# Designing a minibinder against a Serratia ImpA family protein

The target is a type VI secretion system ImpA family N-terminal domain-containing protein from Serratia sp. 506_PEND.

Target sequence: MTFRHPWSPRLLAVLPDDLTESAVSADDPLWEKTETELVKLGSLAHSEVSLDAVALDCLTLLETRTKDMRVLVQLVRCLQHPATAESWSAALVLMDDWLSAWWTLAWPSSPAQKQRLMV

Starting minibinder: NKDEKKEEKRILKNAFQKILKRLSKMFFGMMPEEEEEEEKDDDDDDSPEEKTKKILEKIIDFLGKIFSESAADLLKELIKEELEEIKKKKKK

In silico complex, binder last:
């Protein structure tokens, strides 16, 4: 199978059902690392933030720990930040991959809850 | 390089259109398919076009939270094109 983005195989990696259907743990050290790093964006340390590193951590979470849409959203936000056609296209390709593979399976399980998460 | 920027913009527009179509299909698939329990439609008063517009507005809001404000203009343009296609199908 030919993927459109080098990260697509990792994003599409299969997880056990219980991980696929579960939200990312609030105590997950990697998820906490991403949130801590992103807090720096609103501070005097903002120049120390590497959005590429945050995006890679989000990809690792989506490959190995969870398919939680909130982690996908963070990945996409980090990738699209340069606001170029290339960065937006990459973010959209990965979002399309995730939606095609995981939308129905990933947490939250109900359609109403998925819609609320998007609001 | 203007030629590269023009091609990049076309690729980007196509990618956004693809995402819009996928999200629209997913949102329509979440709607009740059994006549929408027409008794509830009495209070809602929404036509199929109004239901489509509401779904597209939710999709715009979702994508606008993820992408920068500069994406909002492109998304509005793409939504206008989608709505125009719907109206053309009704006339034809």
């Amino acid at each position: 199978m030919t993927f459109r983005h080098p990260w697509s195989p990792r994003l599409l990696a299969v997880l056990p059902d219980d991980l696929t259907e579960s939200a990312v743990s609030a105590d997950d050290p990697l998820w906490e690392k991403t949130e801590t790093e992103l807090v720096k964006l609103g501070s005097l340390a903002h120049s120390e933030v590497s959005l590429d590193a945050v995006a890679l951590d989000c990809l690792t979470l989506l490959e190995t720990r969870t398919k939680d849409m909130r982690v996908l959203v963070q990945l996409v936000r980090c990738l699209q930040h340069p606001a170029t056609a290339e960065s937006w296209s990459a973010a959209l390709v990965l979002m399309d991959d995730w939606l095609s593979a995981w939308w129905t399976l990933a947490w939250p399980s109900s359609p109403a809850q998925k819609q609320r998460l998007m609001v | 390089n203007k030629d590269e920027k023009k091609e990049e913009k076309r690729i980007l527009k196509n990618a956004f259109q693809k995402i819009l179509k996928r999200l629209s299909k997913m949102f329509f698939g979440m709607m009740p398919e059994e006549e929408e329990e027409e008794e509830k439609d009495d209070d809602d008063d929404d036509s199929p076009e109004e239901k489509t517009k509401k779904i597209l507005e939710k999709i715009i809001d979702f994508l606008g939270k993820i992408f920068s404000e500069s994406a909002a203009d492109l998304l509005k343009e793409l939504i206008k094109e989608e709505l125009e296609e719907i109206k053309k199908k009704k006339k034809k």

Every structure and effect described here came from computational prediction, and none was confirmed by experiment.

## 1. I66V

We begin with I66V, which was predicted to be harmless. In the binder's second helix, Ile66 had touched the target's Val73, Val76 and Arg77. Valine, one carbon shorter, kept only Val76 and the backbone hydrogen bond to target Gln80, while binder Phe62 picked up target Met69. The extra reach seemed dispensable, but with no gain, the starting design remained the incumbent.

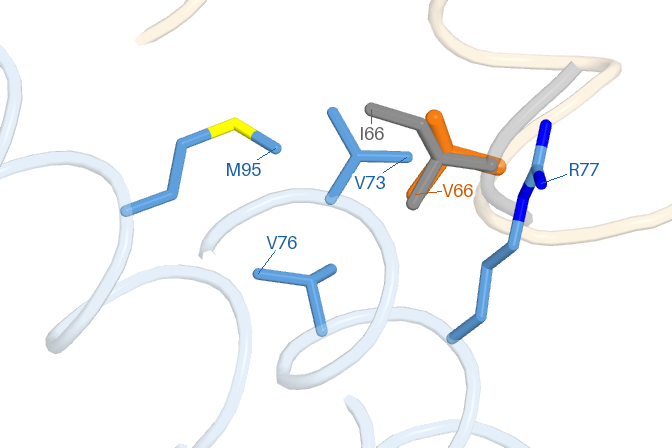
I66V near target Val73, Val76, Arg77 and Met95, with the old side chain in gray, the new one in orange and target residues in blue. The close-ups each come from a single predicted structure, whose polar contacts are dashed; only those that persist from model to model count as bonds in the text.

## 2. F16E

With F16E, predicted affinity was lower. Phe16, in the binder's first helix, had rested against the target's Trp88 and Leu92, and the glutamate variant could not be placed reliably. Burying a charge against two hydrophobic side chains was probably too costly.

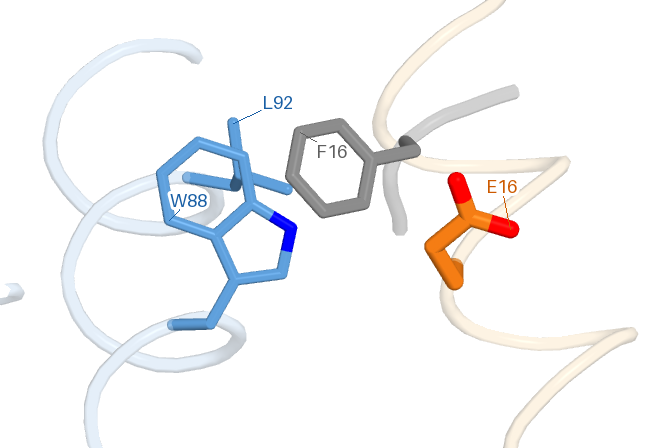
F16E beside target Trp88 and Leu92.

## 3. F16Y

F16Y weakened the modelled interaction. Tyrosine kept the ring that had met target Trp88 and Leu92, adding only a hydroxyl, yet the binding arrangement became uncertain. Taken with glutamate, this suggested a site with little tolerance for polar groups.

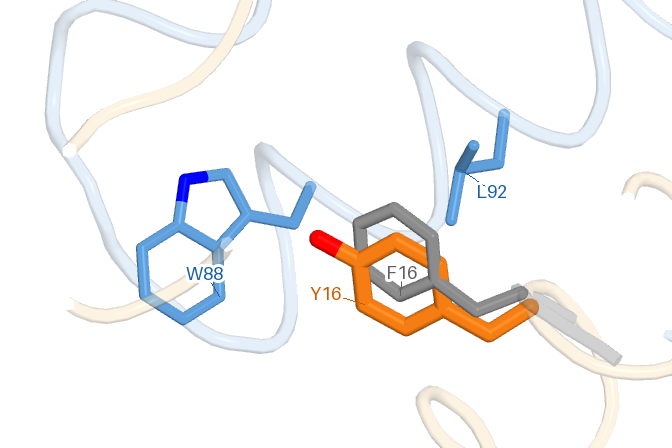
F16Y with target Trp88 and Leu92.

## 4. R22G

R22G was predicted to be harmful. Arg22, further along the first helix, had formed a salt bridge with target Asp96 and lain against Leu99 and Ser100. Glycine can do neither and tends to loosen helices, which may explain why no dependable complex emerged.

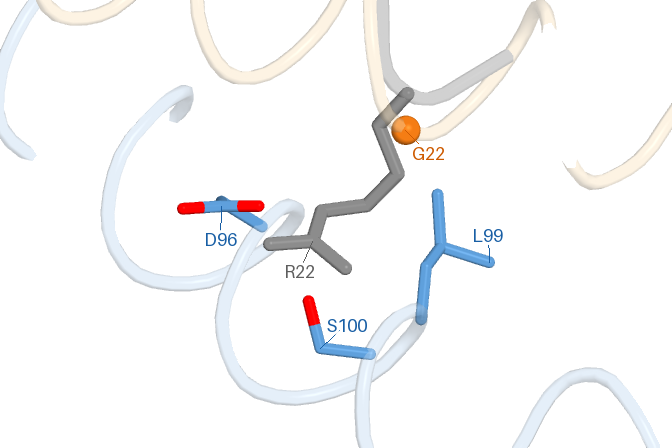
R22G opposite target Asp96, Leu99 and Ser100.

## 5. F16T/M26R

The pair F16T/M26R was expected to give a weaker binder. In the first helix, Phe16 had covered target Trp88 and Leu92, and Met26 had met Leu99 and Trp103. Both mutations brought polar groups to greasy surfaces, and the docking became unclear. We cannot divide the blame between them.

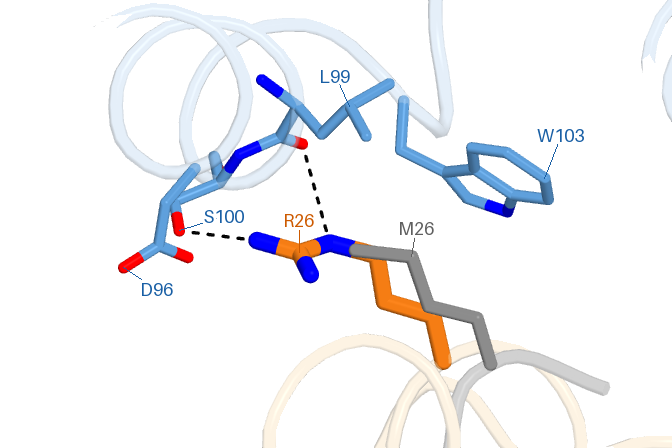
The M26R mutation near target Asp96, Leu99, Ser100 and Trp103.

## 6. R22M

Predicted affinity decreased with R22M. Methionine is long, suits a helix and could in principle cover target Leu99, but it cannot pair with Asp96 as arginine had. The complex was again poorly defined, so glycine's flexibility was probably not the whole story.

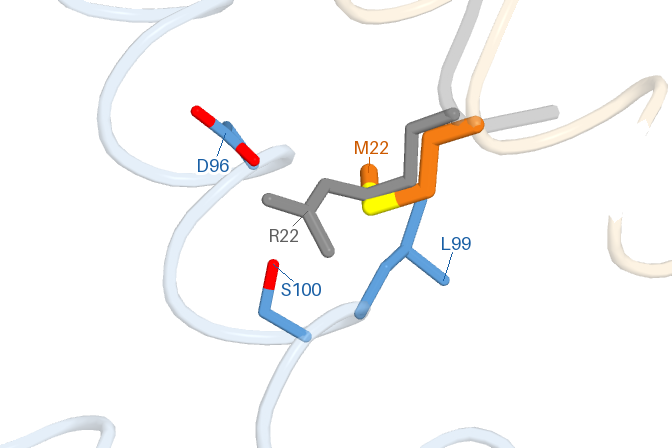
R22M facing target Asp96, Leu99 and Ser100.

## 7. R22Y

For R22Y, the modelled interaction got weaker, with no trustworthy placement on the target. Tyrosine offered bulk and a hydrogen-bonding group, but no charge. Notice what glycine, methionine and tyrosine shared: each gave up the salt bridge to target Asp96, the likeliest common cause.

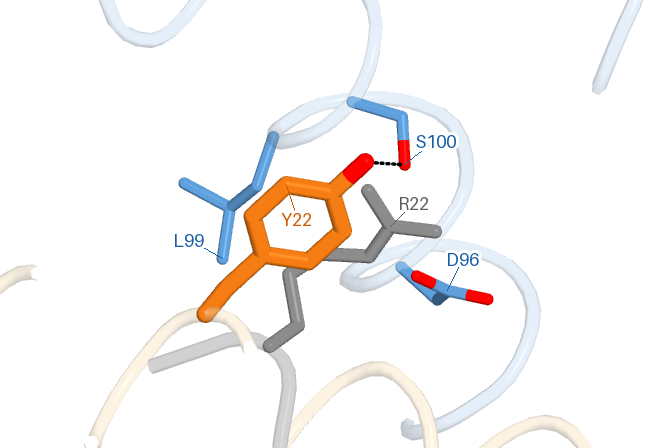
R22Y alongside target Asp96, Leu99 and Ser100.

## 8. I66Y

I66Y lowered predicted affinity. Isoleucine had fitted against target Val73, Val76 and Arg77, whereas tyrosine left the binder's position in doubt. Since valine had been tolerated, the ring was plausibly too large or too polar for this spot. The starting design was still the incumbent.

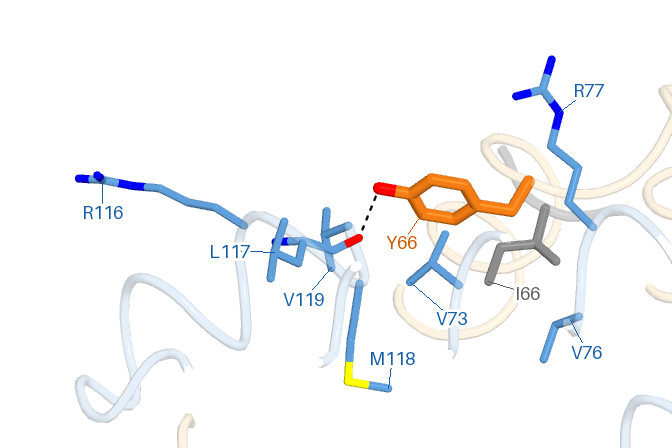
I66Y among target Val73, Val76, Arg77 and residues Arg116 through Val119.

## 9. L12V/M30F

With L12V/M30F, predicted affinity was higher, and this design became the incumbent. Near one end of the first helix, Val12 kept leucine's contacts with target Ala85 and Trp88. At the other, Phe30 kept methionine's contacts with Trp103 and Pro111 but dropped Gln115. Binder Lys65 also lost its hydrogen bond to the backbone of target Val119.

An aromatic ring can sit well against tryptophan and proline, but the contacts alone did not explain the gain, and neither mutation was tested by itself.

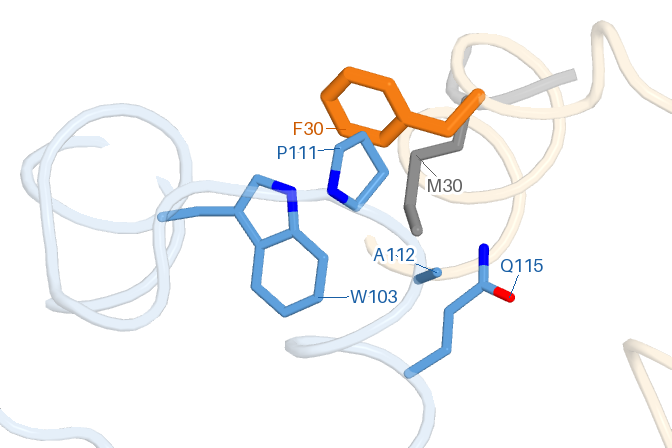
The M30F mutation near target Trp103, Pro111, Ala112 and Gln115.

## 10. F30I

F30I left predicted affinity about the same, and the incumbent kept Phe30. Isoleucine still touched target Pro111 but no longer reached Trp103. Apparently an aromatic ring was not essential here.

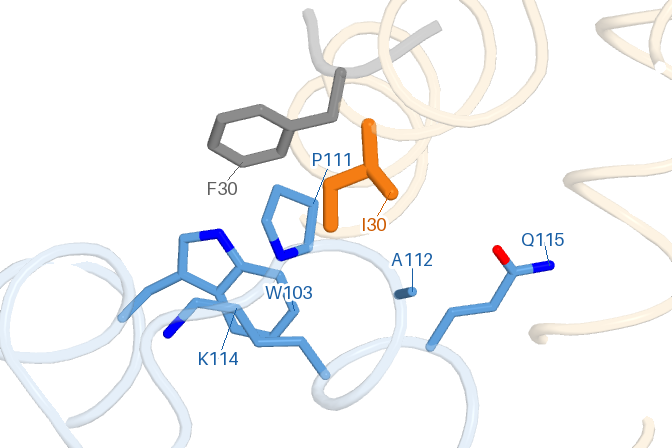
F30I with target Trp103, Pro111, Ala112, Lys114 and Gln115.

## 11. F62Y

F62Y was expected to be a weaker binder. Phe62, in the second helix, had contacted target Val73 and Met118. Tyrosine kept Met118 but traded Val73 for Met69, and binder Ile19 lost touch with target Leu99. The added hydroxyl may have suited this nonpolar patch poorly and shifted the fit.

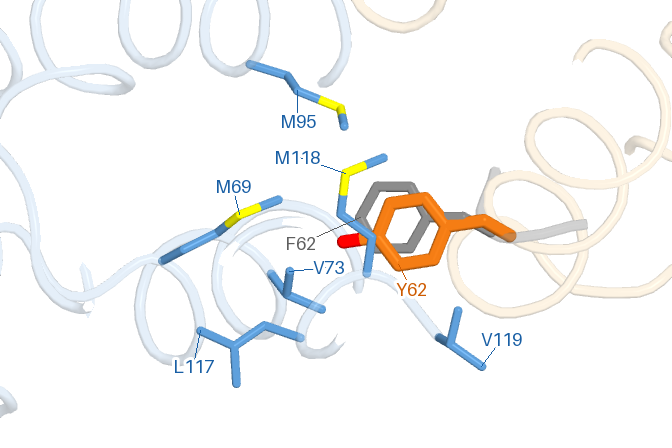
F62Y amid target Met69, Val73, Met95, Leu117, Met118 and Val119.

## 12. S70Y

Predicted affinity decreased with S70Y. Ser70, early in the binder's third helix, had only grazed target Ala83 and Trp88, and the much larger tyrosine merely brushed Trp88. Elsewhere, binder Lys58 reached target Gln115, and binder Lys65 regained its bond to Val119. These contacts offered no clear reason for the decline.

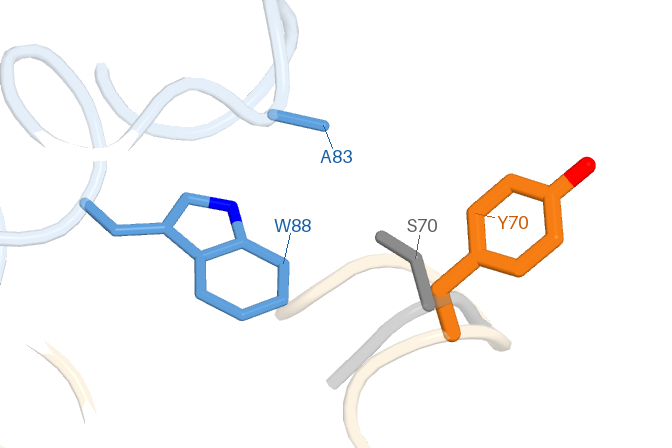
S70Y near target Ala83 and Trp88.

## 13. F30L

F30L was predicted to be harmless, and the incumbent stood. Like isoleucine, leucine held target Pro111 and let go of Trp103, while binder Lys65 recovered its hydrogen bond to target Val119. Position 30 thus seemed to accept several hydrophobic shapes.

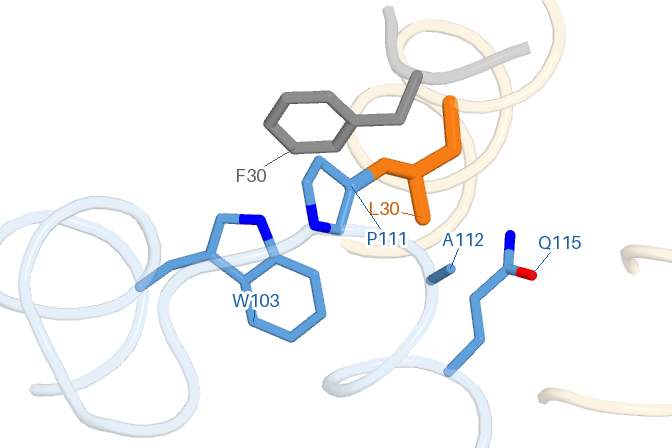
F30L beside target Trp103, Pro111, Ala112 and Gln115.

## 14. K18P

With K18P, the modelled interaction got much stronger, giving us a new incumbent. Lys18, in the first helix, had leaned on target Asp96 and formed a salt bridge with it. Proline made only glancing contact with Asp96 and Arg4.

The surrounding contacts shifted too. Binder Ile11, Ala15 and Phe62 gained target Ala85, Ser89 and Gln115, respectively. Binder Leu23 and Phe27 lost target Met118, and Phe62 lost Val73.

Why would giving up a salt bridge help? In the starting design, Lys18 had also sat near the target's positively charged Arg4, so removing it may have eased repulsion. Proline, which usually disrupts helices, might also have bent this one into a better fit. No other substitution here separated these ideas.

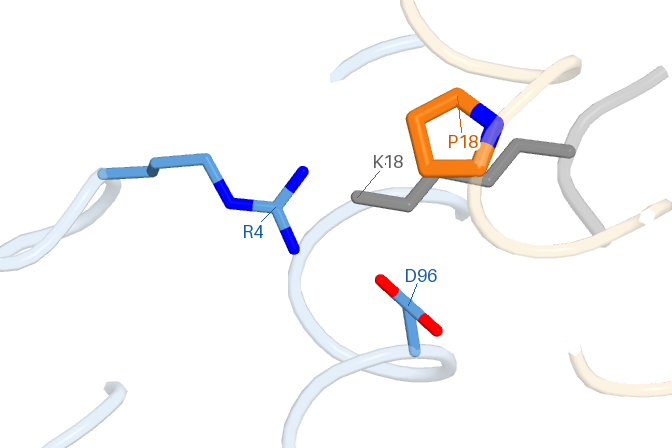
K18P near target Arg4 and Asp96.

## 15. M26I

M26I was predicted to be helpful and was carried into the incumbent. In the first helix, isoleucine preserved methionine's contacts with target Leu99 and Trp103 and added Met118. Binder Ile19 gained target Leu92, Phe27 exchanged Gln115 for Met118, and Phe30 exchanged Pro111 for Trp103, while Leu23 lost Leu99. The branched, less flexible side chain probably filled this hydrophobic patch more snugly.

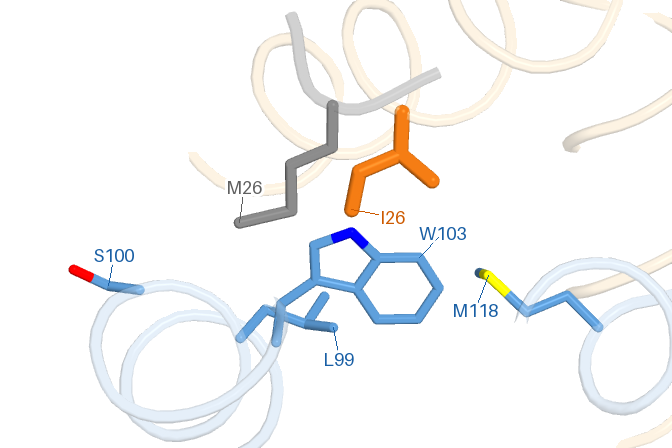
M26I among target Leu99, Ser100, Trp103 and Met118.

## 16. K80V

K80V made no appreciable difference to predicted affinity and was not kept. At this position in the binder's third helix, neither lysine nor valine made a lasting contact with the target, which presumably explained the indifference.

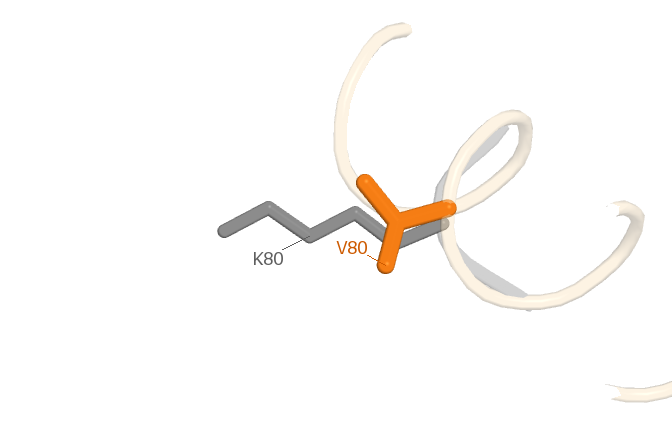
K80V, with no target residue close enough to be drawn.

## What the predictions favor

The best design came from step 15 and carried L12V/K18P/M26I/M30F. Its interface was modelled with confidence, and its predicted affinity was far higher than at the start.

Final minibinder: NKDEKKEEKRIVKNAFQPILKRLSKIFFGFMPEEEEEEEKDDDDDDSPEEKTKKILEKIIDFLGKIFSESAADLLKELIKEELEEIKKKKKK

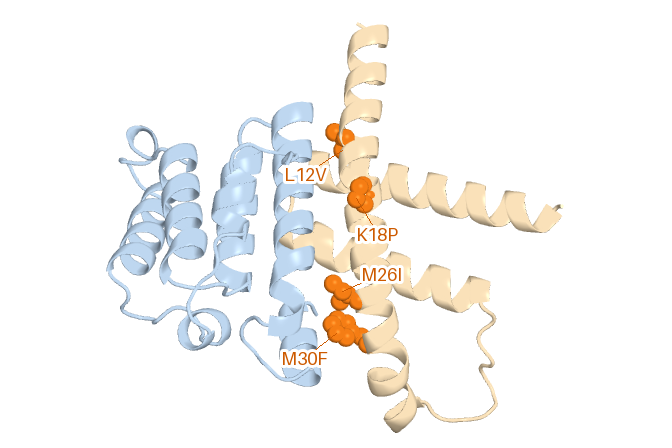
The final complex, with the target in pale blue, the binder in pale orange and side chains that differ from the start as orange spheres.

So what did this target want? The predictions favored a largely hydrophobic binder face. Along the first helix, Val12, Phe16 and Ile19 covered the target's Ala85, Trp88, Leu92 and Met95, while Ile26, Phe27 and Phe30 gathered around Leu99, Trp103 and Met118. Isoleucine was preferred to methionine at position 26, and position 30 accepted phenylalanine, isoleucine or leucine.

Further along the binder, Phe62 met target Met69 and Met118, and position 66 suited isoleucine or valine against target Val76. Binder Phe67, never varied, spanned target Val76, Ala91, Leu92 and Met95, and backbone hydrogen bonds tied this region to target Gln80.

Charge was favored selectively: arginine at binder position 22, paired with target Asp96, but proline over lysine at position 18, near target Arg4. The changes to avoid, by these predictions, were removing that arginine, adding polar groups to Phe16 or Phe62, and placing a bulky tyrosine at binder position 66 or 70.